Nanobody replacements against an Emticicia PqqD family protein

A phenylalanine on a beta strand was the most distinctive residue of the binding site on this target, a PqqD family protein from an unclassified Emticicia. Acidic residues lay nearby on the strands, and one face of a helix completed the site. The binder was a nanobody (VHH) of 117 residues. Every structure described here, and whether each change helped or hurt binding, came from computation and was not checked by experiment.

Target sequence: MISLTSQLKRNEEQFIVNSLGEEAVMMNTASGDFIGLNSVGTEIWNLLEEQKSFEELVKELMEIYEVAEKQCIDETLPYLNKMIGEKMIQLVEN

Starting nanobody: QVQLQESGGGLVQAGGSLRLSCAASGSTYSINFAGWYRQAPGKQRELVAVISSGGTYYADSVKGRFTISRDNAKNTVYLQMDSLRPEDTAVYYCNAQLKEDPLTTYWGQGTQVTVSS

This is the structural model for those sequences.
């Protein structure tokens, strides 16, 4: 379960990433399959170059997309949960 | 229910060409990302090419010989394979992600390509 204080870390060891404009494709090195990231998913991936909290991620996304906090969370959280399910991003236990 | 069907495989002599198709059916959803993979006997499946709205990506082994493209009106992705070599012999699979169902990947069942010397 993701909360505002949840720590997020991208799973760089299992993916090779190539940019395609504002989008990206990610190769899972264990399966050999790729997953495409739309522009929002690509931004999330890039912002997680360093581990950070969900709250910090939301603040950065709000600046890029110029949206209010509630809207940012509502639009980001479902995508982020899918990225976690695909093992692209992991929750770091505190 | 979304289904992907590959077609256009077959037997071809080295130096020849084939055009593979991957058609999405069972939905009106637009393909956002699509890719072609291949798996030769005894080998791991490998990526061949990917297409998105932002561009294309090719494996080094096929650059300059293969071209991925799509026809949005037909919800179909193509792989044009030129200058074929015996090492291109494999089962070719397509996959796709749809705009309305992000990060969900659909797979086809594969089409055989055999390149004879």
């Amino acid at each position: 379960m993701i909360s505002l204080t949840s720590q997020l870390k991208r799973n760089e060891e299992q993916f090779i990433v190539n940019s395609l404009g504002e989008e990206a494709v990610m190769m899972n090195t264990a399966s050999g399959d790729f997953i495409g990231l739309n522009s929002v998913g690509t931004e999330i991936w890039n912002l997680l170059e360093e581990q950070k909290s969900f709250e910090e991620l939301v603040k950065e996304l709000m600046e890029i997309y110029e949206v209010a906090e509630k809207q940012c969370i509502d639009e980001t959280l479902p995508y982020l949960n899918k990225m976690i399910g695909e093992k692209m991003i992991q929750l770091v236990e505190n | 229910q979304v289904q992907l069907q590959e077609s256009g495989g077959g037997l071809v002599q080295a130096g020849g060409s084939l055009r593979l198709s991957c058609a999405a059916s069972g939905s009106t959803y637009s393909i956002n990302f699509a890719g072609w993979y291949r798996q030769a006997p005894g080998k791991q499946r490998e990526l061949v090419a990917v297409i998105s709205s932002g561009g294309t990506y090719y494996a080094d082994s096929v650059k300059g010989r293969f071209t991925i493209s799509r026809d949005n009106a037909k919800n179909t992705v193509y792989l044009q394979m030129d200058s074929l070599r015996p090492e291109d012999t494999a089962v070719y699979y397509c996959n796709a992600q749809l705009k309305e169902d992000p990060l969900t990947t659909y797979w086809g069942q594969g089409t055989q390509v055999t390149v004879s010397s």

Residues are numbered sequentially along each chain, without an antibody numbering scheme. In the starting complex, the binder's Y37, L47, V50 and N95 surrounded that phenylalanine, target F34, and binder R45 formed a salt bridge with target D33. Binder F33, in CDR1, lay against target E23, G36, L37 and N38. From CDR2, S52, S53 and G54 hydrogen-bonded to target E23, while D101, P102 and L103 of CDR3 met the target helix at Y79, K82 and M83. Each mutant was compared with its parent, the best design up to that point.

The first mutant combined G54I in CDR2 with D101Y in CDR3 and was predicted to bind more weakly. Isoleucine rested against target E22 and E23, but the glycine's backbone hydrogen bond to E23 was gone. Tyrosine found no steady partner where aspartate had made a salt bridge with target K82, and binder W107 left target D33. Either lost polar interaction could have been responsible.

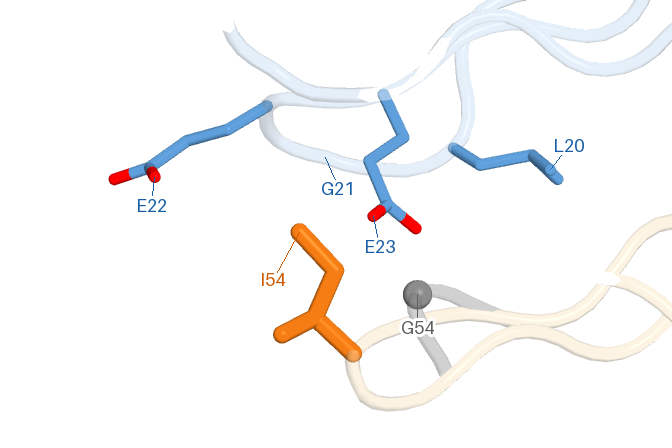
G54I beside target G21, E22 and E23, with the old side chain in gray, the new one in orange and target residues in blue. Here and below, any dashes link polar atoms that lie close in one sampled model; the text goes by what most predictions agree on, which may be fewer bonds.

With F33W in CDR1 and G54F in CDR2, the nanobody was far less likely to bind, by the model. It could not be placed reliably on the target, so its new contacts were unknown. Both replacements added bulk near target E23, and crowding at either position was a plausible cause.

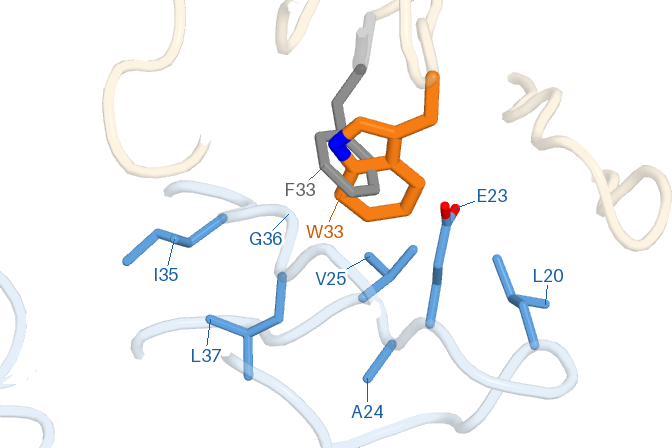
F33W among target E23, V25, G36 and L37.

The single CDR3 replacement L103Y ranked lower than the parent. Leucine had nestled against target Y79, K82 and M83, whereas tyrosine lay against P78 and Y79, and the salt bridge from binder D101 to target K82 broke. Binder F33, Y57 and Q97 gained contacts on the target's strands without making up the difference. The longer, rigid side chain probably did not fit the leucine's place on the helix.

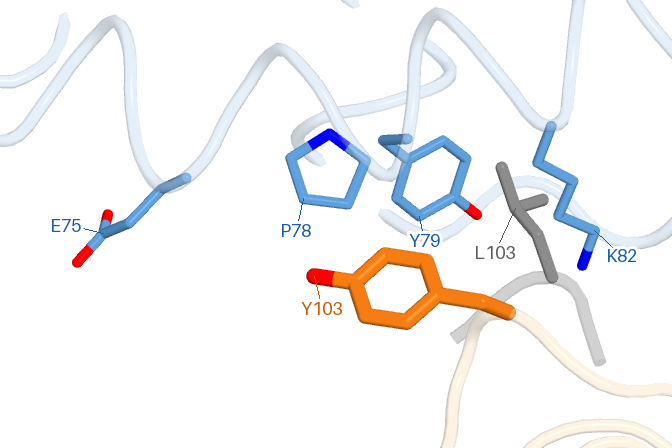
L103Y near target P78, Y79 and K82, with the old binder laid onto the new pose.

Pairing G55S in CDR2 with L103V was predicted to destabilize the complex greatly, and no dependable binding geometry emerged. Valine may have been too short to fill the leucine's space on the target helix. Binder G55 had only grazed target L20, but glycine can allow turns that other residues strain, so either replacement could have mattered.

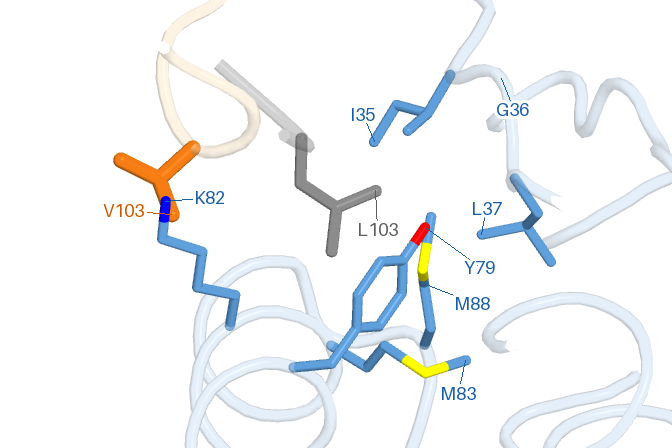
L103V near target I35, Y79, K82 and M83, with the mutant laid onto the parent's pose.

When A34M in CDR1 was combined with N95M in CDR3, the modelled interface deteriorated. Binder M95 touched target F34 as the asparagine had, while binder M34 lost the alanine's faint contact with that ring. Binder N32 and Q44 gained hydrogen bonds, but binder F33 parted from target N38 and binder W107 from target D33. This mixed exchange did not clearly explain the result.

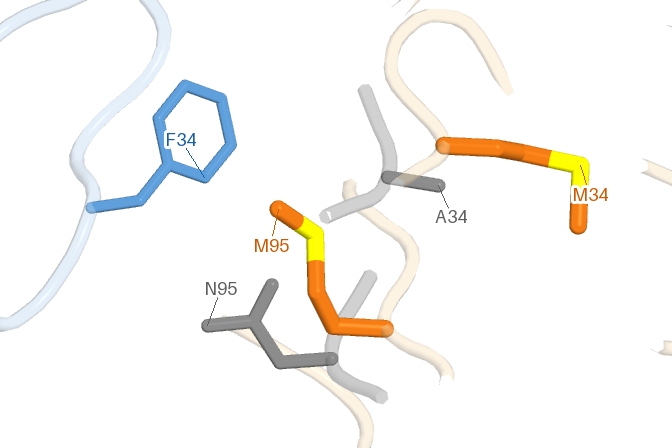
N95M and A34M next to target F34.

A mutant carrying A34L and the CDR2 replacement S53P was predicted to bind more weakly. Leucine made no lasting contact with the target, and proline, lacking a hydroxyl, gave up the serine's hydrogen bond to target E23. At the helix, binder P102 lost its backbone hydrogen bond to target K82, and binder L103 drew away from target Y79. These losses apparently outweighed new hydrogen bonds from binder N32 and Q44.

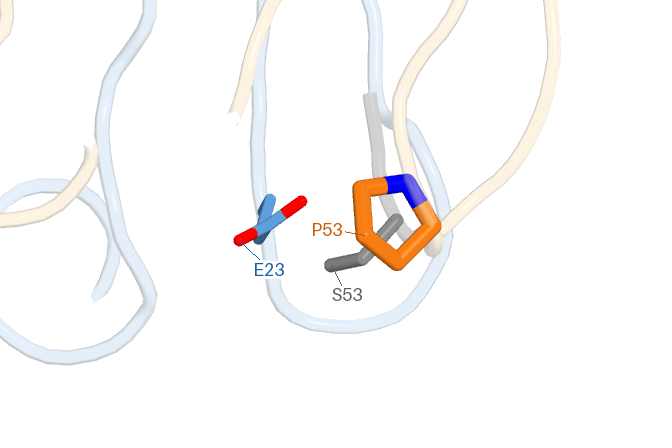
S53P beside target E23.

With N32E in CDR1 and Y57K in CDR2, the modelled interface improved, and this mutant became the parent. Tyrosine had touched target N18, and the flexible lysine reached both N18 and L20. The glutamate replaced an asparagine that had only brushed target E23 and N38, and it put a negative charge near E23, which would ordinarily repel. Binder Y37 and W107 also lost contact with target D33. The contacts therefore gave no clear account of the gain.

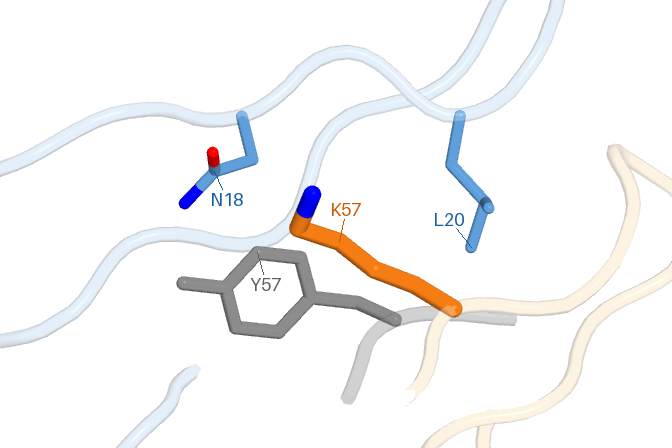
Y57K alongside target N18 and L20.

On the new parent, G54M was predicted to destabilize the complex. Like isoleucine before it, methionine lay against target E22 and E23 at the expense of the backbone hydrogen bond to E23. No other contact changed, which suggested that a hydrophobic side chain beside two acidic residues was a poor trade for the glycine's bond.

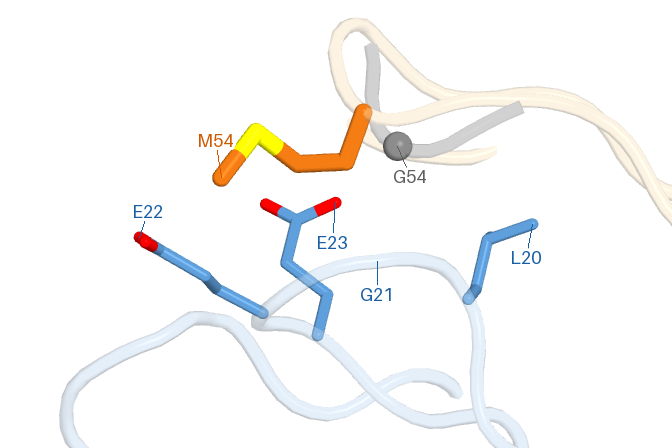
G54M beside target G21, E22 and E23.

The reversion K57Y ranked about level with the parent, so lysine stayed. Tyrosine kept the contact with target N18 and dropped the one with L20, apparently at little cost. Because this mutant differed from the starting nanobody only by N32E, it pointed to the glutamate as the likelier source of the earlier gain, for reasons the contacts did not reveal.

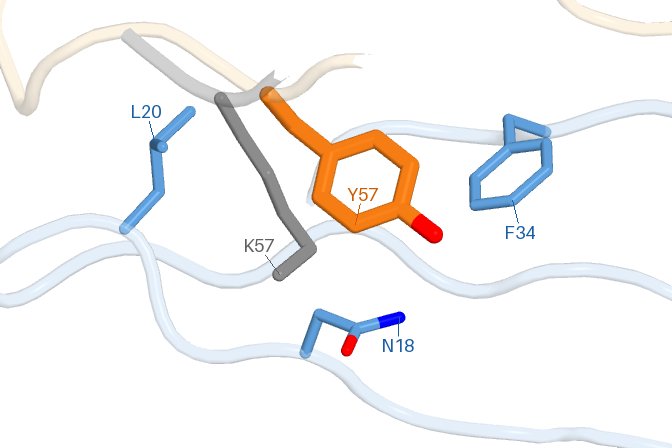
K57Y with target N18, L20 and F34.

The CDR3 replacement Q97W made the nanobody far less likely to bind, by the model. Glutamine had lain against target G36 and hydrogen-bonded to its backbone. The mutant had no reliable placement, but a target glycine allows a close approach to the main chain, and a bulky indole probably could not reproduce the slender amide's fit there.

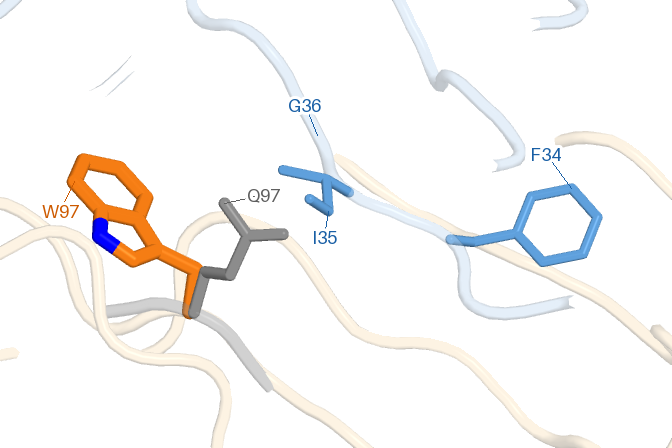
Q97W near target F34, I35 and G36, with the mutant laid onto the parent's pose.

Together, P102W and T104L in CDR3 ranked far lower, and the arrangement of the complex was left uncertain. Proline had rested on target Y79 and hydrogen-bonded through its backbone to target K82, which threonine had scarcely reached. Two larger side chains flanking binder L103 may have disturbed the loop, though their effects could not be separated.

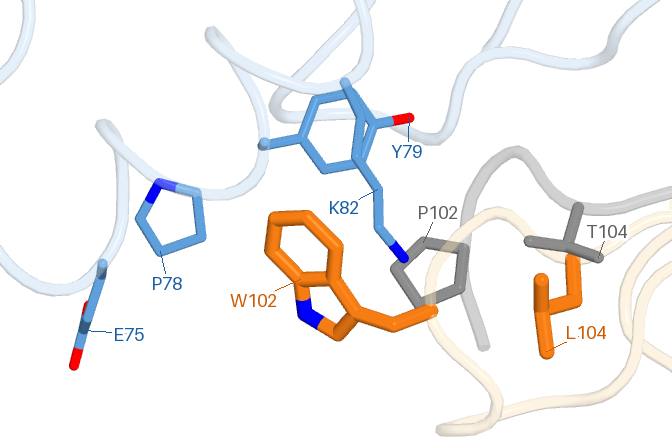
P102W and T104L near target P78, Y79 and K82, with the mutant laid onto the parent's pose.

The combination of F33H and L103Y was predicted to bind much more weakly. Where phenylalanine had spanned target E23, G36, L37 and N38, the smaller, more polar histidine touched only G36. Tyrosine again reached target P78 and lost M83. Binder E32 gained a hydrogen bond to target N38, but the salt bridges to target D33 and K82 disappeared, as did the bond from binder G54 to target E23. Such scattered losses suggested that the whole nanobody sat differently.

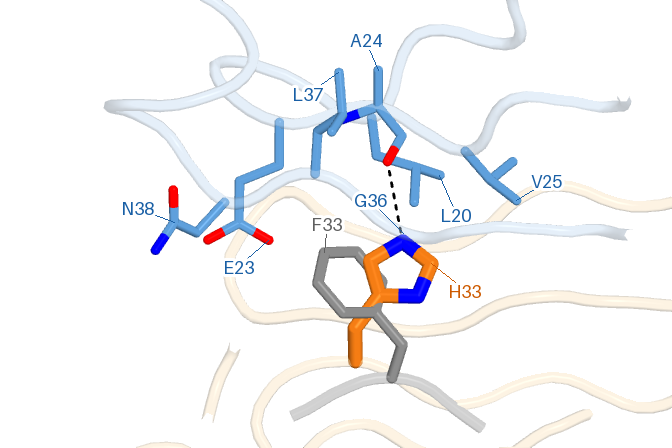
F33H among target E23, G36, L37 and N38.

The CDR3 replacement N95R was predicted to bind more tightly and was carried forward with E32 and K57. In the parent, asparagine had only skimmed target F34. Arginine lay along target D33 and F34, forming a salt bridge with the first and a hydrogen bond to the backbone of the second. Binder Y37 also gained a hydrogen bond to the backbone of target G32, and binder F33 and L47 reached target V25 and M27, respectively. Arginine's charged tip probably supplied what the earlier methionine could not.

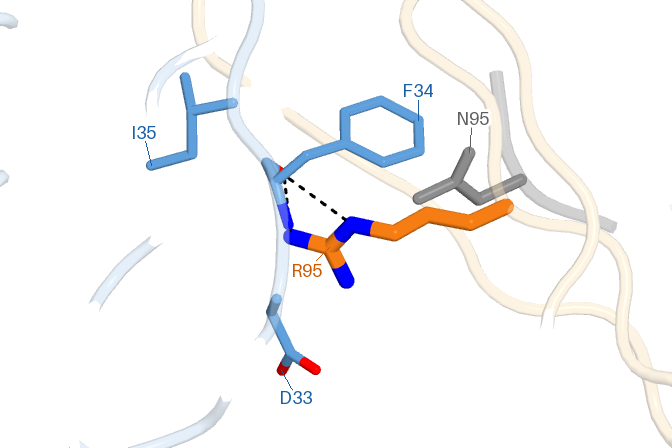
N95R next to target D33, F34 and I35.

When L103Y was made on the R95 parent, the modelled interface deteriorated sharply. Leucine had contacted target I35 as well as Y79, K82 and M83, bridging strand and helix, while tyrosine reached only P78 and Y79. Hydrogen bonds from binder Y37 to target G32 and from binder G54 to target E23 were lost, and binder R95 sat less snugly against target D33. A poor fit at the helix seemed to carry across the interface.

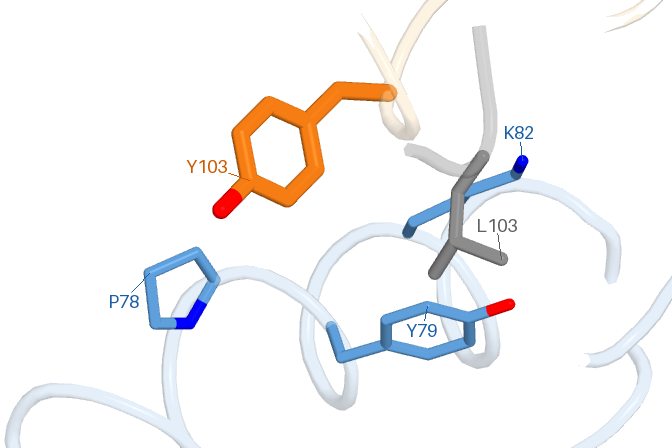
L103Y by target P78, Y79 and K82, with the old binder laid onto the new pose.

F33Y with P102A was predicted to destabilize the complex severely. Tyrosine hydrogen-bonded to the backbone of target L37 and stayed against V25 and G36, but lost E23 and N38. Alanine hardly reached target Y79 and K82 and lacked the proline's backbone hydrogen bond. Binder G54, D101 and T105 also lost their interactions with target E23, K82 and I35, respectively. The new hydrogen bond evidently did not cover these losses, which could have stemmed from either replacement.

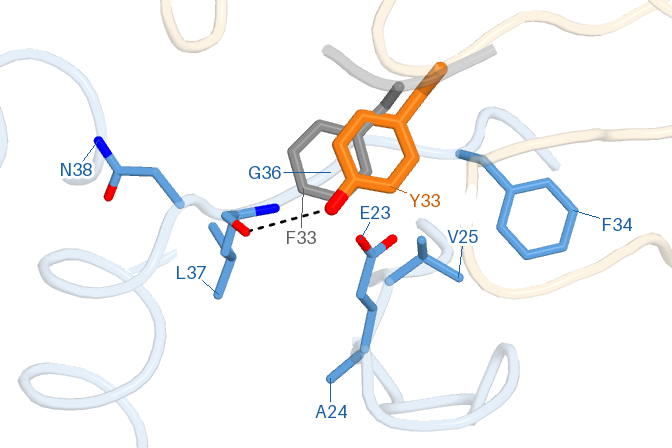
F33Y among target E23, V25, G36 and L37.

F33Y paired with G55F ranked far lower than the parent, and the model gave no trustworthy complex. A large ring in place of the glycine near target L20 may have distorted CDR2, or the added hydroxyl may have displaced the ring at binder position 33. The result did not distinguish the two.

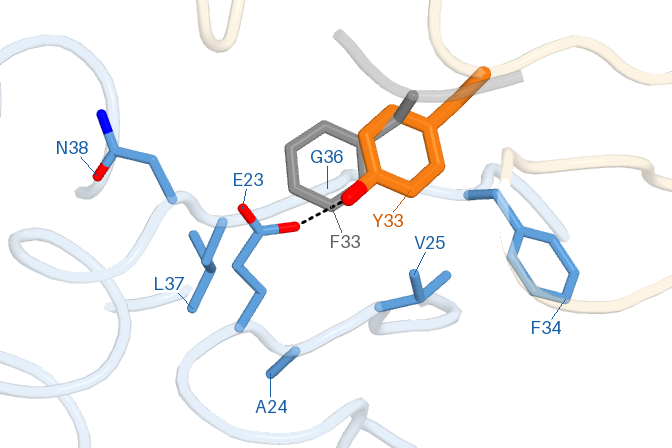
F33Y with target V25, G36, L37 and N38.

P102I left predicted binding about unchanged, and proline was retained. Isoleucine spread over target P78, Y79 and K82, while the backbone hydrogen bond to K82 and the salt bridge from binder D101 were lost. Broader hydrophobic contact appeared to balance the missing polar interactions.

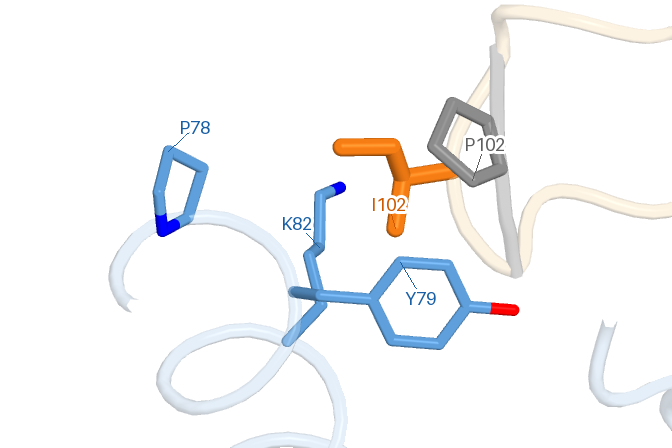
P102I against target P78, Y79 and K82.

The best design overall carried N32E, Y57K and N95R. It ranked far higher than the starting nanobody, and its interface was modelled with confidence.

Final nanobody: QVQLQESGGGLVQAGGSLRLSCAASGSTYSIEFAGWYRQAPGKQRELVAVISSGGTKYADSVKGRFTISRDNAKNTVYLQMDSLRPEDTAVYYCRAQLKEDPLTTYWGQGTQVTVSS

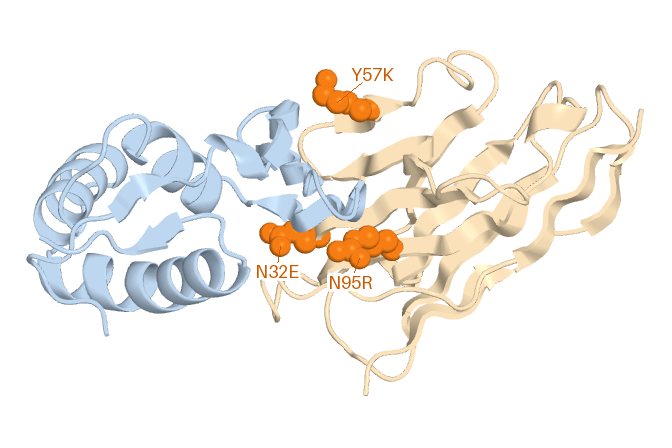
The whole final complex, with the target in pale blue, the binder in pale orange and the side chains that differ from the start as orange spheres.

At the target's strands, the predictions favored a binder that surrounded target F34 with Y37, L47 and V50 and met target D33 with positive charge from R45 and R95. The arginine at binder position 95, which also reached the target backbone, gave the best-explained gain. Target E23 suited small hydrogen-bonding residues, namely binder S52, S53 and G54, and target G36 suited the slim glutamine at binder position 97. Phenylalanine remained the preferred residue at binder position 33, although its alternatives were only tested alongside other replacements. Glutamate at binder position 32 appeared helpful without an evident structural reason, and position 57 accepted lysine or tyrosine.

At the target's helix, the predictions favored leucine at binder position 103, next to either proline with the D101 salt bridge or isoleucine with broader contact at position 102. The clearest replacements to avoid in the binder were tyrosine at 103, tryptophan at 97 and a hydrophobic side chain at 54. Paired replacements also gave less direct grounds for keeping binder A34 and G55 small.